Client: The target is a bacterial acyl carrier protein: MSDTFEQVKAVIMDVMKIDGEGITMETRFVEDLKADSMDQFFLIDGFCEKFNMSISDEDARQIRTVGDAVRYIDAHRG

The starting minibinder is: QSERQKYRTAHRKLLGSLAQVESPAVLDYKIDILESLLRAVQASKEKDPELARQLQELIRDGKRARPEDFPALRRRNAEMLRRAQ

Co-folded model of the target and the binder:
């Protein structure tokens, strides 16, 4: 059970206005969800707000899959 | 919340991010976001020519910046953020 995964999925659903069916840890923001630069900005912003954290620009550039986001958040929550 | 307010919120958050930029690769990343935001602002039915002008200036200044310009660029973006709040 990944509580972080479900919370990340909820942010993705809200930002991208999608139902989230088929989203997995392997889902790629650009290639699979067709996120443009604005979508990616709002996703990172949404994660920061949801999890009360900051994500450096360098780290944001490395978040390419839903799993990348989940692992990052789990490692940096607090 | 209207599209105009959404885009102005994104602008303020990007200014905060730009006030901390330290590398050319990160700056290029932010310029891509600014260009996408500018396109959205220009396509919106809720016209905001002042925001479009400010985004164009940020994009132009970012594309012309060299590494020695980054401290001044960060100060300029922080000042713009204060005025936008």
């Amino acid at each position: 059970m990944s509580d972080t995964f479900e919370q990340v999925k909820a942010v993705i659903m809200d930002v991208m206005k999608i139902d989230g069916e088929g989203i997995t840890m392997e889902t790629r923001f650009v290639e699979d969800l067709k996120a443009d630069s604005m979508d990616q900005f709002f996703l990172i912003d949404g994660f920061c707000e949801k999890f009360n954290m900051s994500i450096s620009d360098e780290d944001a550039r490395q978040i390419r899959t839903v799993g990348d986001a989940v692992r990052y958040i789990d490692a940096h929550r607090g | 919340q209207s599209e105009r307010q959404k885009y102005r919120t994104a602008h303020r958050k990007l200014l905060g991010s730009l006030a901390q930029v330290e590398s050319p690769a990160v700056l290029d990343y932010k310029i891509d976001i600014l260009e996408s935001l500018l396109r959205a602002v220009q396509a919106s039915k809720e016209k905001d020519p002042e925001l479009a002008r400010q985004l164009q200036e940020l994009i132009r200044d970012g594309k012309r910046a060299r590494p020695e310009d980054f401290p001044a660029l960060r100060r300029r973006n922080a000042e713009m953020l204060r005025r936008a709040q």

Consultant: All the structures and binding changes here are computed predictions, not experimental observations.

Client: After Gly62Ala, how well does this binder bind?

Consultant: About as well as before, by prediction. Position 62, in the binder's third helix, makes no lasting contact with the target as either glycine or alanine. The starting design remains the running best.

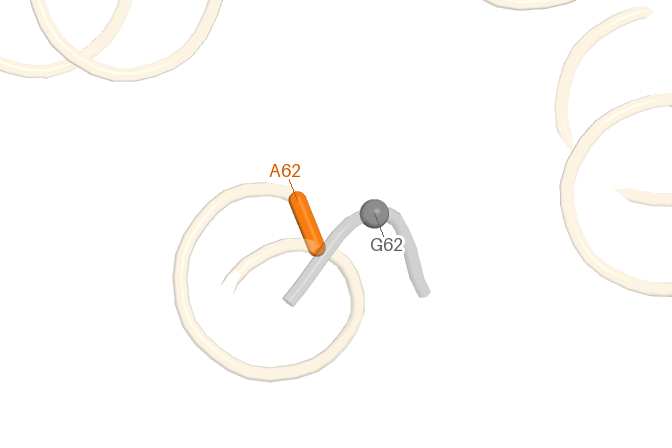
Gly62Ala, with the old residue gray and the new orange; target residues, blue in close-ups, are too distant to appear here. Here and below, any dashes link polar atoms that lie close in one sampled model; the description keeps to bonds found in a majority of the models.

Client: Are Leu14Ser and Ser36Asp together deleterious to binding of the target?

Consultant: Yes, they are predicted to be severely deleterious. Leu14 in helix 1 rests against target Phe41, and Ser36 in helix 2 against target Met38, but the mutant cannot be placed reliably. Losing a hydrophobic partner for the ring could hurt, as could putting a charge beside methionine.

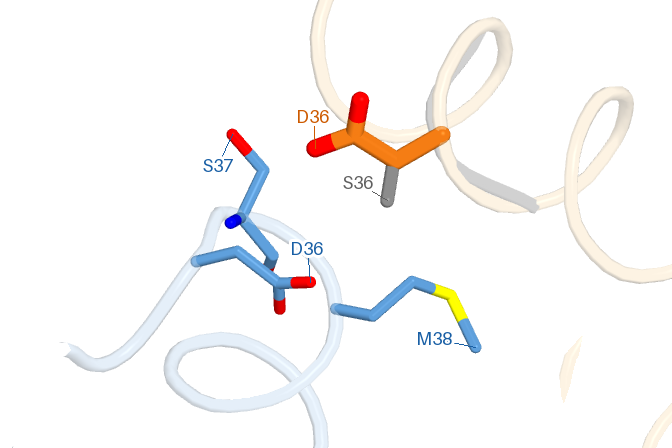
Ser36Asp, overlaid on the earlier design's pose, with target Asp36, Ser37 and Met38.

Client: Does Lys13Asn make the binder–target association less stable?

Consultant: Yes, the modelled association becomes less stable. Lys13 in helix 1 lies against target Phe41 and forms a salt bridge with target Asp45. Asparagine, short and neutral, probably does neither job, and no dependable bound arrangement emerges.

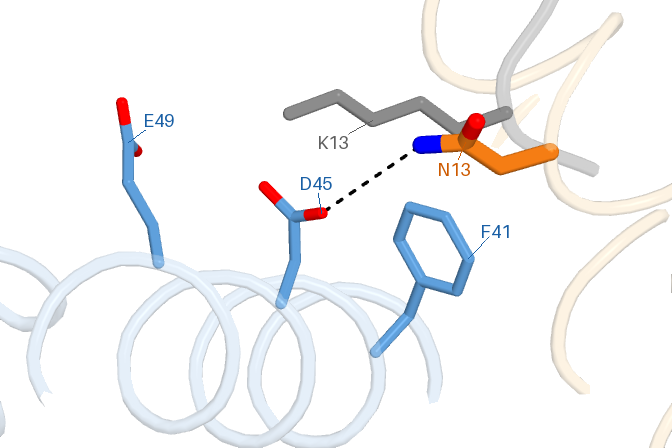
Lys13Asn with target Phe41, Asp45 and Glu49.

Client: After Val26Arg and Leu37Met, how well does the binder bind?

Consultant: Less well, the prediction suggests. In helix 2, Val26 meets target Asp57 and Leu37 meets target Met38. Both replacements are longer and may fit poorly, but the mutant's placement is uncertain and neither can be singled out.

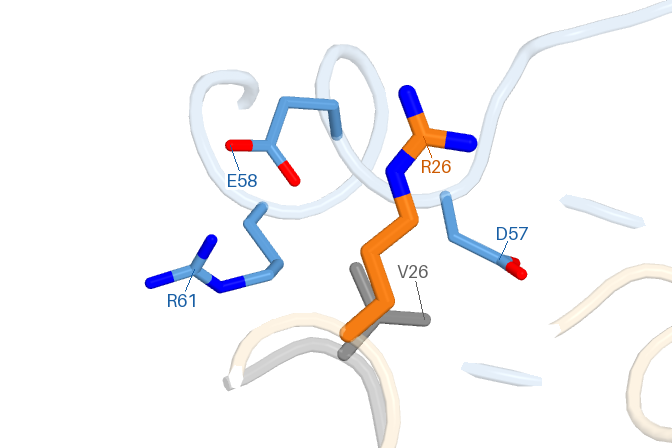
Val26Arg, overlaid on the earlier design's pose, with target Asp57, Glu58 and Arg61.

Client: Is Ala25Glu deleterious to binding?

Consultant: No, it is predicted to be neutral. Ala25 in helix 2 only grazes target Arg61. Glutamate could in principle pair with that arginine, but it makes no persistent contact, and the substitution is not kept.

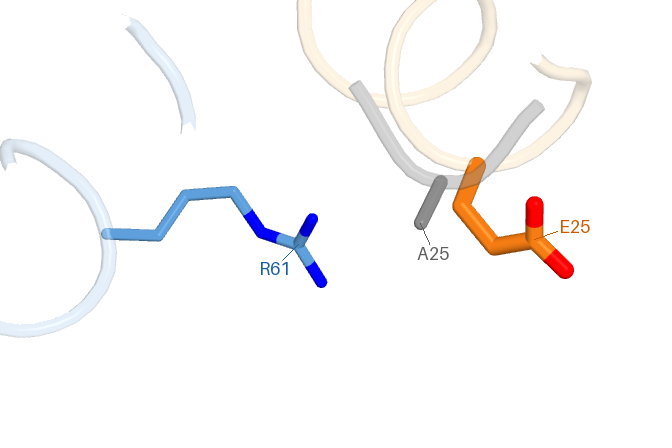
Ala25Glu with target Arg61.

Client: Does Ser36Tyr make the association less stable?

Consultant: Yes, it is expected to become less stable. The binder's small serine sits against target Met38, and with tyrosine there is no trustworthy picture of the complex. I infer that an aromatic ring has too little room there.

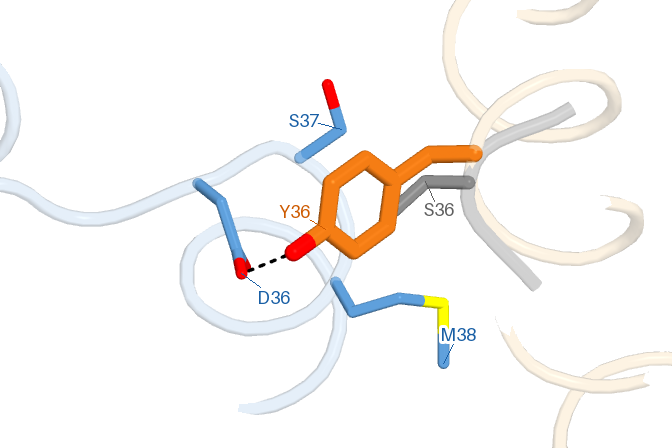
Ser36Tyr with target Asp36, Ser37 and Met38.

Client: With Gln5Glu and Ala25Glu, how well does the mutant bind?

Consultant: Probably about as well as the running best, going by the prediction. Position 5 in helix 1 has no sustained target contact either way, and binder Glu25 brushes target Arg61 much as alanine does. Binder Lys6 loses its contact with target Phe42, at no evident net cost. Neither substitution is retained.

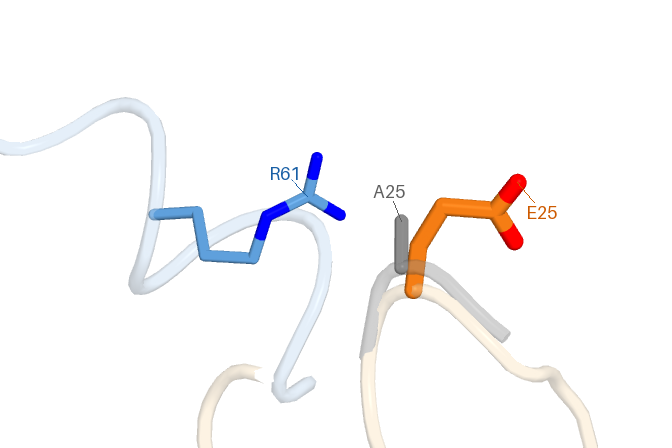
Ala25Glu in the double mutant, with target Arg61.

Client: Are Tyr29Ala and Asp32Leu deleterious to binding?

Consultant: Yes, the pair is computed to be deleterious. In helix 2, Tyr29 leans on target Arg61, while Asp32 just reaches target Ser37. The mutant has no clear binding position. Removing the ring that supports the arginine is a plausible cause, though the new leucine may contribute.

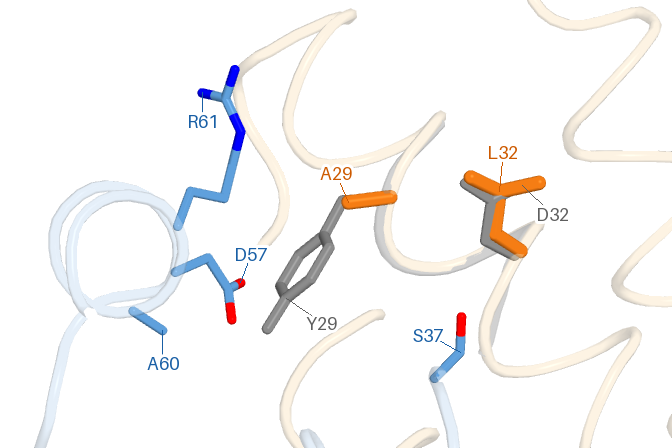
Tyr29Ala and Asp32Leu, overlaid on the earlier design's pose, with target Ser37, Asp57, Ala60 and Arg61.

Client: Do Leu14Trp and Leu37Trp make the association less stable?

Consultant: Yes, predicted stability falls. The binder's leucines contact target Phe41 and Met38, respectively, and with two tryptophans the complex is poorly defined. The rings may be too bulky, even beside hydrophobic partners. The starting design is still the running best.

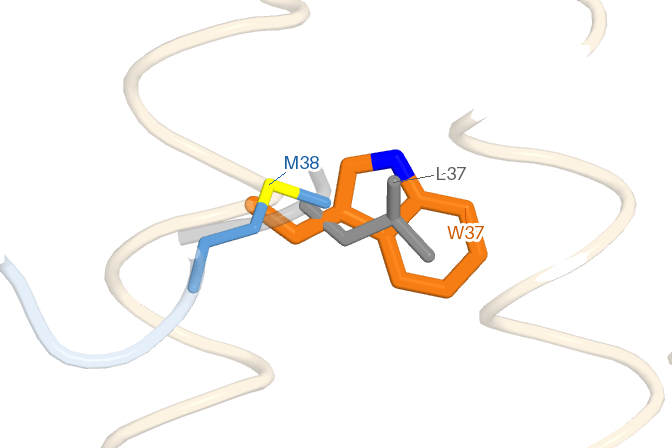
Leu37Trp with target Met38.

Client: After Leu37Gly and Met80Arg, how well does the binder bind?

Consultant: Far better, according to the prediction, and this mutant becomes the running best. Binder Gly37 only skims target Met38, where leucine presses against it, and position 80 in helix 4 has no lasting target contact before or after. New contacts appear elsewhere: binder Tyr7 with target Phe42, binder Ala10 with target Phe41, and binder Val26 with target Glu58. Removing the leucine may let the helices settle more snugly, although the two substitutions are not tested separately.

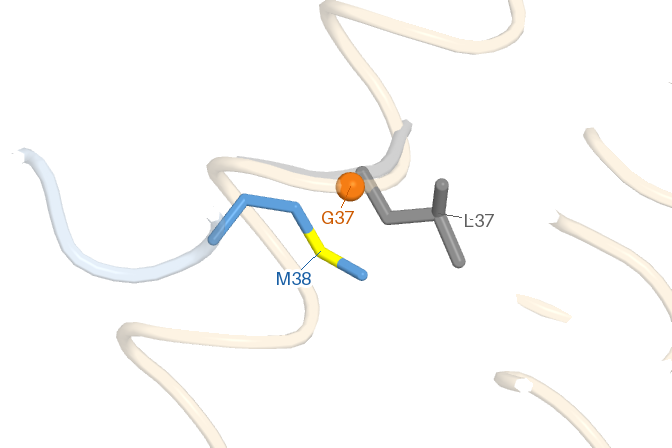
Leu37Gly with target Met38.

Client: Is adding Asp32Ser and Ser36Phe deleterious to binding?

Consultant: Yes, strongly so in the prediction. In the running best, Asp32 grazes target Ser37, while Ser36 nestles against target Ser37 and Met38 and hydrogen-bonds to the latter's backbone. The mutant finds no convincing fit. Phenylalanine's side chain cannot make that bond and may crowd the site, echoing Ser36Tyr, but Asp32Ser could share the blame.

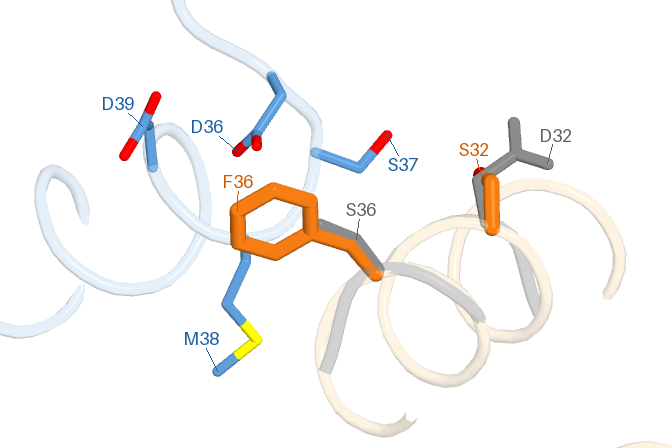
Ser36Phe and Asp32Ser, overlaid on the earlier design's pose, with target Asp36, Ser37, Met38 and Asp39.

Client: Do Ala10Met and Gly37Gln make the association less stable?

Consultant: Yes, the computed association is much less stable. Ala10 in helix 1 tucks against target Phe41 and Phe42, and binder Gly37 lightly meets target Met38. Enlarging both may hold the surfaces apart, though the mutant's geometry is too uncertain to show it.

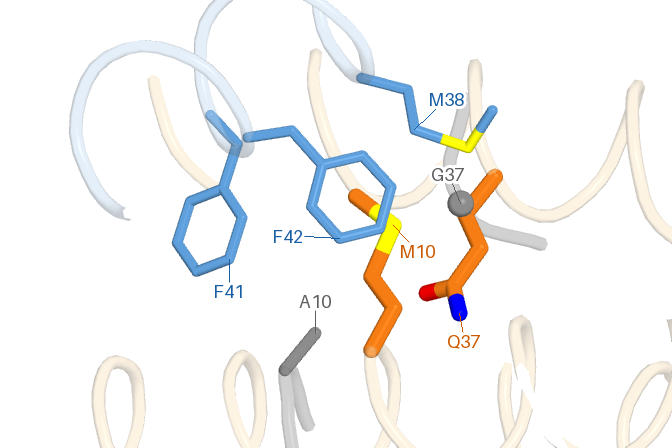
Ala10Met and Gly37Gln with target Met38, Phe41 and Phe42.

Client: After Gly37Trp alone, how well does the binder bind?

Consultant: It is expected to bind far less well. The largest side chain replaces glycine beside target Met38, and no reliable complex results. This isolates binder position 37 and supports the inference that bulk there obstructs the fit.

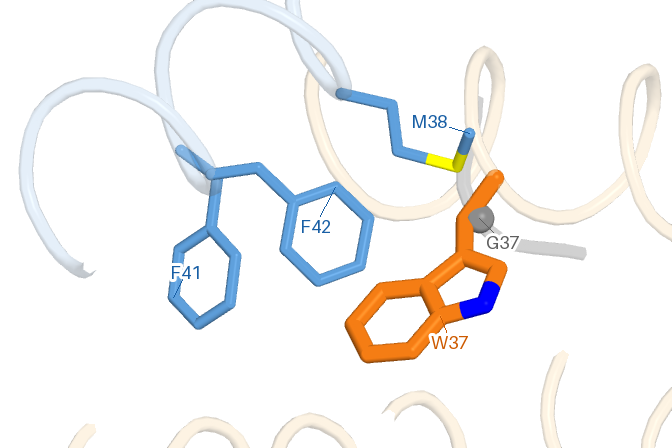
Gly37Trp with target Met38, Phe41 and Phe42.

Client: Are Val26Thr and Ser36Ala deleterious to binding?

Consultant: Yes, they are modelled as deleterious, and neither is kept. Binder Thr26 retains valine's contact with target Asp57 but loses target Glu58. Binder Ala36 still meets target Ser37 and Met38, but lacks the hydroxyl for the backbone hydrogen bond. Binder Tyr29 gains a contact with target Asp57, while binder Tyr7 loses one with target Met38. The missing hydrogen bond is a likely contributor among these changes.

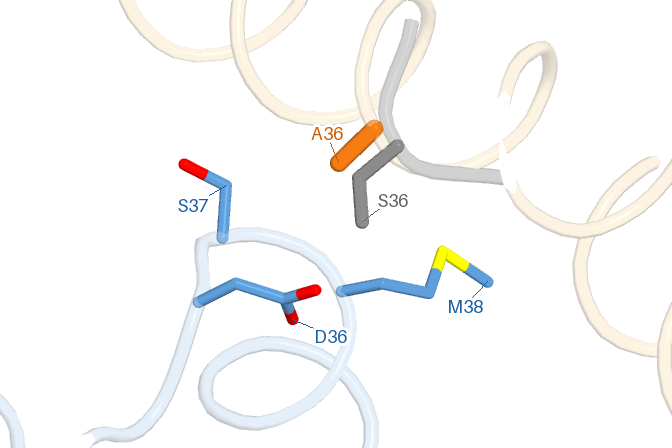
Ser36Ala with target Asp36, Ser37 and Met38.

Client: Do Ala25Glu and Gln56Glu make the association less stable?

Consultant: No, it is predicted to become more stable, and both join the running best. Binder position 25 only brushes target Arg61 before and after, and position 56 in helix 3 has no persistent target contact, so the contacts do not explain the gain. Longer-range attraction to the arginine is possible, but Ala25Glu is neutral in the starting design, and neither substitution can take sole credit.

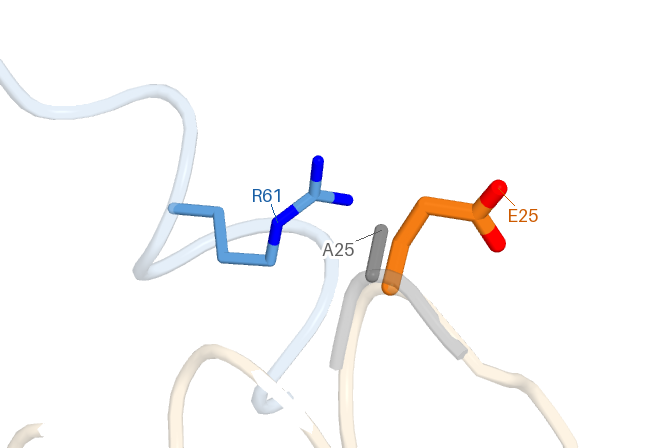
Ala25Glu beside target Arg61.

Client: After Lys30Leu, how well does the binder bind?

Consultant: Far better, by prediction, making this the running best. Lys30 in helix 2 lies against target Asp57 and forms a salt bridge with it. Leucine scarcely reaches that aspartate, and binder Val26 loses contact with it too, so the contacts alone do not account for the result. Perhaps stripping water from the lysine costs more than the bridge repays, or leucine steadies the binder's helices.

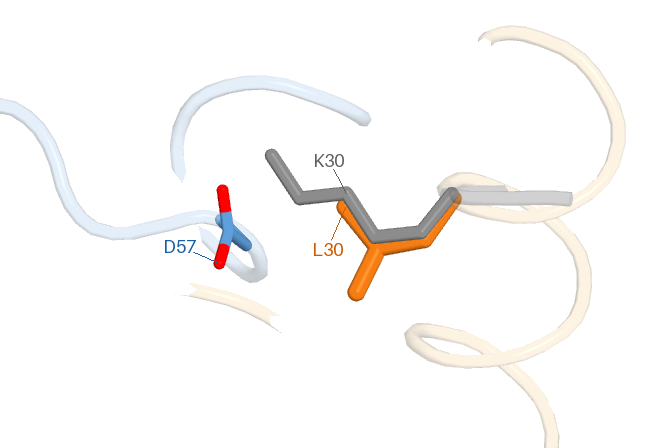
Lys30Leu with target Asp57.

Client: Are Lys13Arg and Glu25Lys deleterious to binding?

Consultant: Yes, the predicted effect is deleterious. Binder Arg13 preserves the salt bridge to target Asp45 but gives up lysine's contact with target Phe41. Binder Glu25 rests against target Arg61 in the running best, and lysine keeps that contact while bringing two positive charges together. Lost packing, repulsion or both could be responsible.

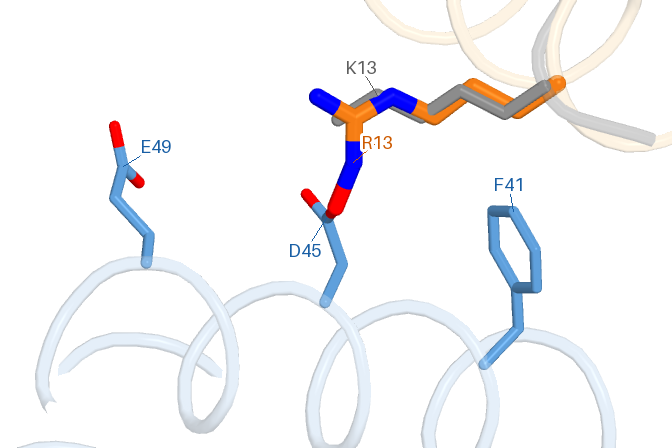
Lys13Arg with target Phe41, Asp45 and Glu49.

Client: Do Leu14Phe and Leu30Tyr make the association less stable?

Consultant: Yes, modelled stability drops sharply, and the running best stands. Binder Leu14 sits against target Phe41, and binder Leu30 just reaches target Asp57. With both made aromatic, the binder cannot be positioned with confidence. Either ring may be the wrong size or shape for its site.

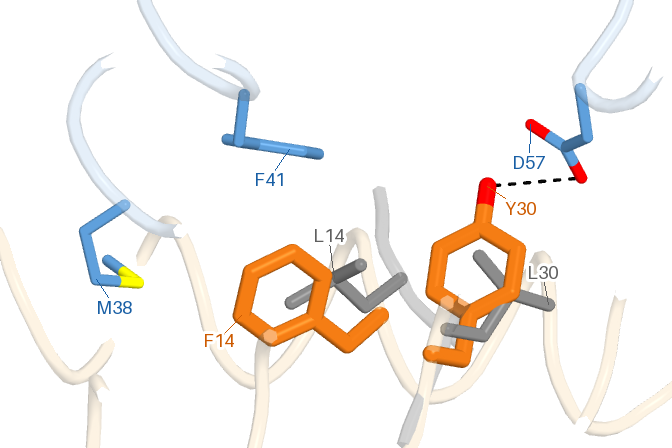
Leu14Phe and Leu30Tyr with target Met38, Phe41 and Asp57.

Client: Which design is best overall?

Consultant: The one carrying Ala25Glu, Lys30Leu, Leu37Gly, Gln56Glu and Met80Arg: QSERQKYRTAHRKLLGSLAQVESPEVLDYLIDILESGLRAVQASKEKDPELARQLEELIRDGKRARPEDFPALRRRNAERLRRAQ

It is predicted to bind far better than the starting design, with a confidently modelled interface.

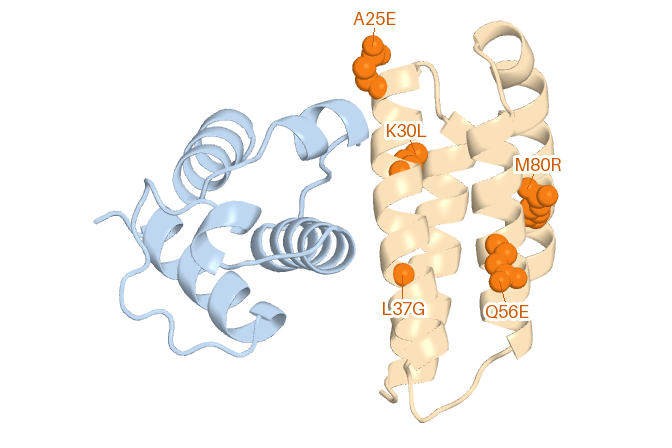
The final complex, with the target pale blue, the binder pale orange and side chains that differ from the start as orange spheres.

Client: What does this target want from a binder?

Consultant: The predictions favor two helices fitted closely around target Met38, Phe41 and Phe42. On helix 1, Lys6, Tyr7, the small Ala10 and Leu14 cover that hydrophobic patch, while Lys13 supplies both a hydrocarbon stem for target Phe41 and a charge for target Asp45. Binder Ser17 adds a hydrogen bond to target Asp57.

On helix 2, Ile33 joins the hydrophobic contacts. The predictions favor serine at 36, small and able to hydrogen-bond to the target's backbone, and minimal bulk at 37, although glycine arrives there together with Met80Arg. Binder Val26 meets target Glu58, while the binder's aromatic Tyr29 and acidic Glu25 lie against target Arg61. At binder position 30, leucine is favored over lysine despite the lost salt bridge.

The clearest things to avoid in the binder are large rings at 36 or 37 and a short, neutral residue such as asparagine at 13. With less certainty, because the substitutions come in pairs, the predictions also discourage enlarging Ala10, replacing Leu14 or Val26, trimming Tyr29, and placing a positive charge beside target Arg61.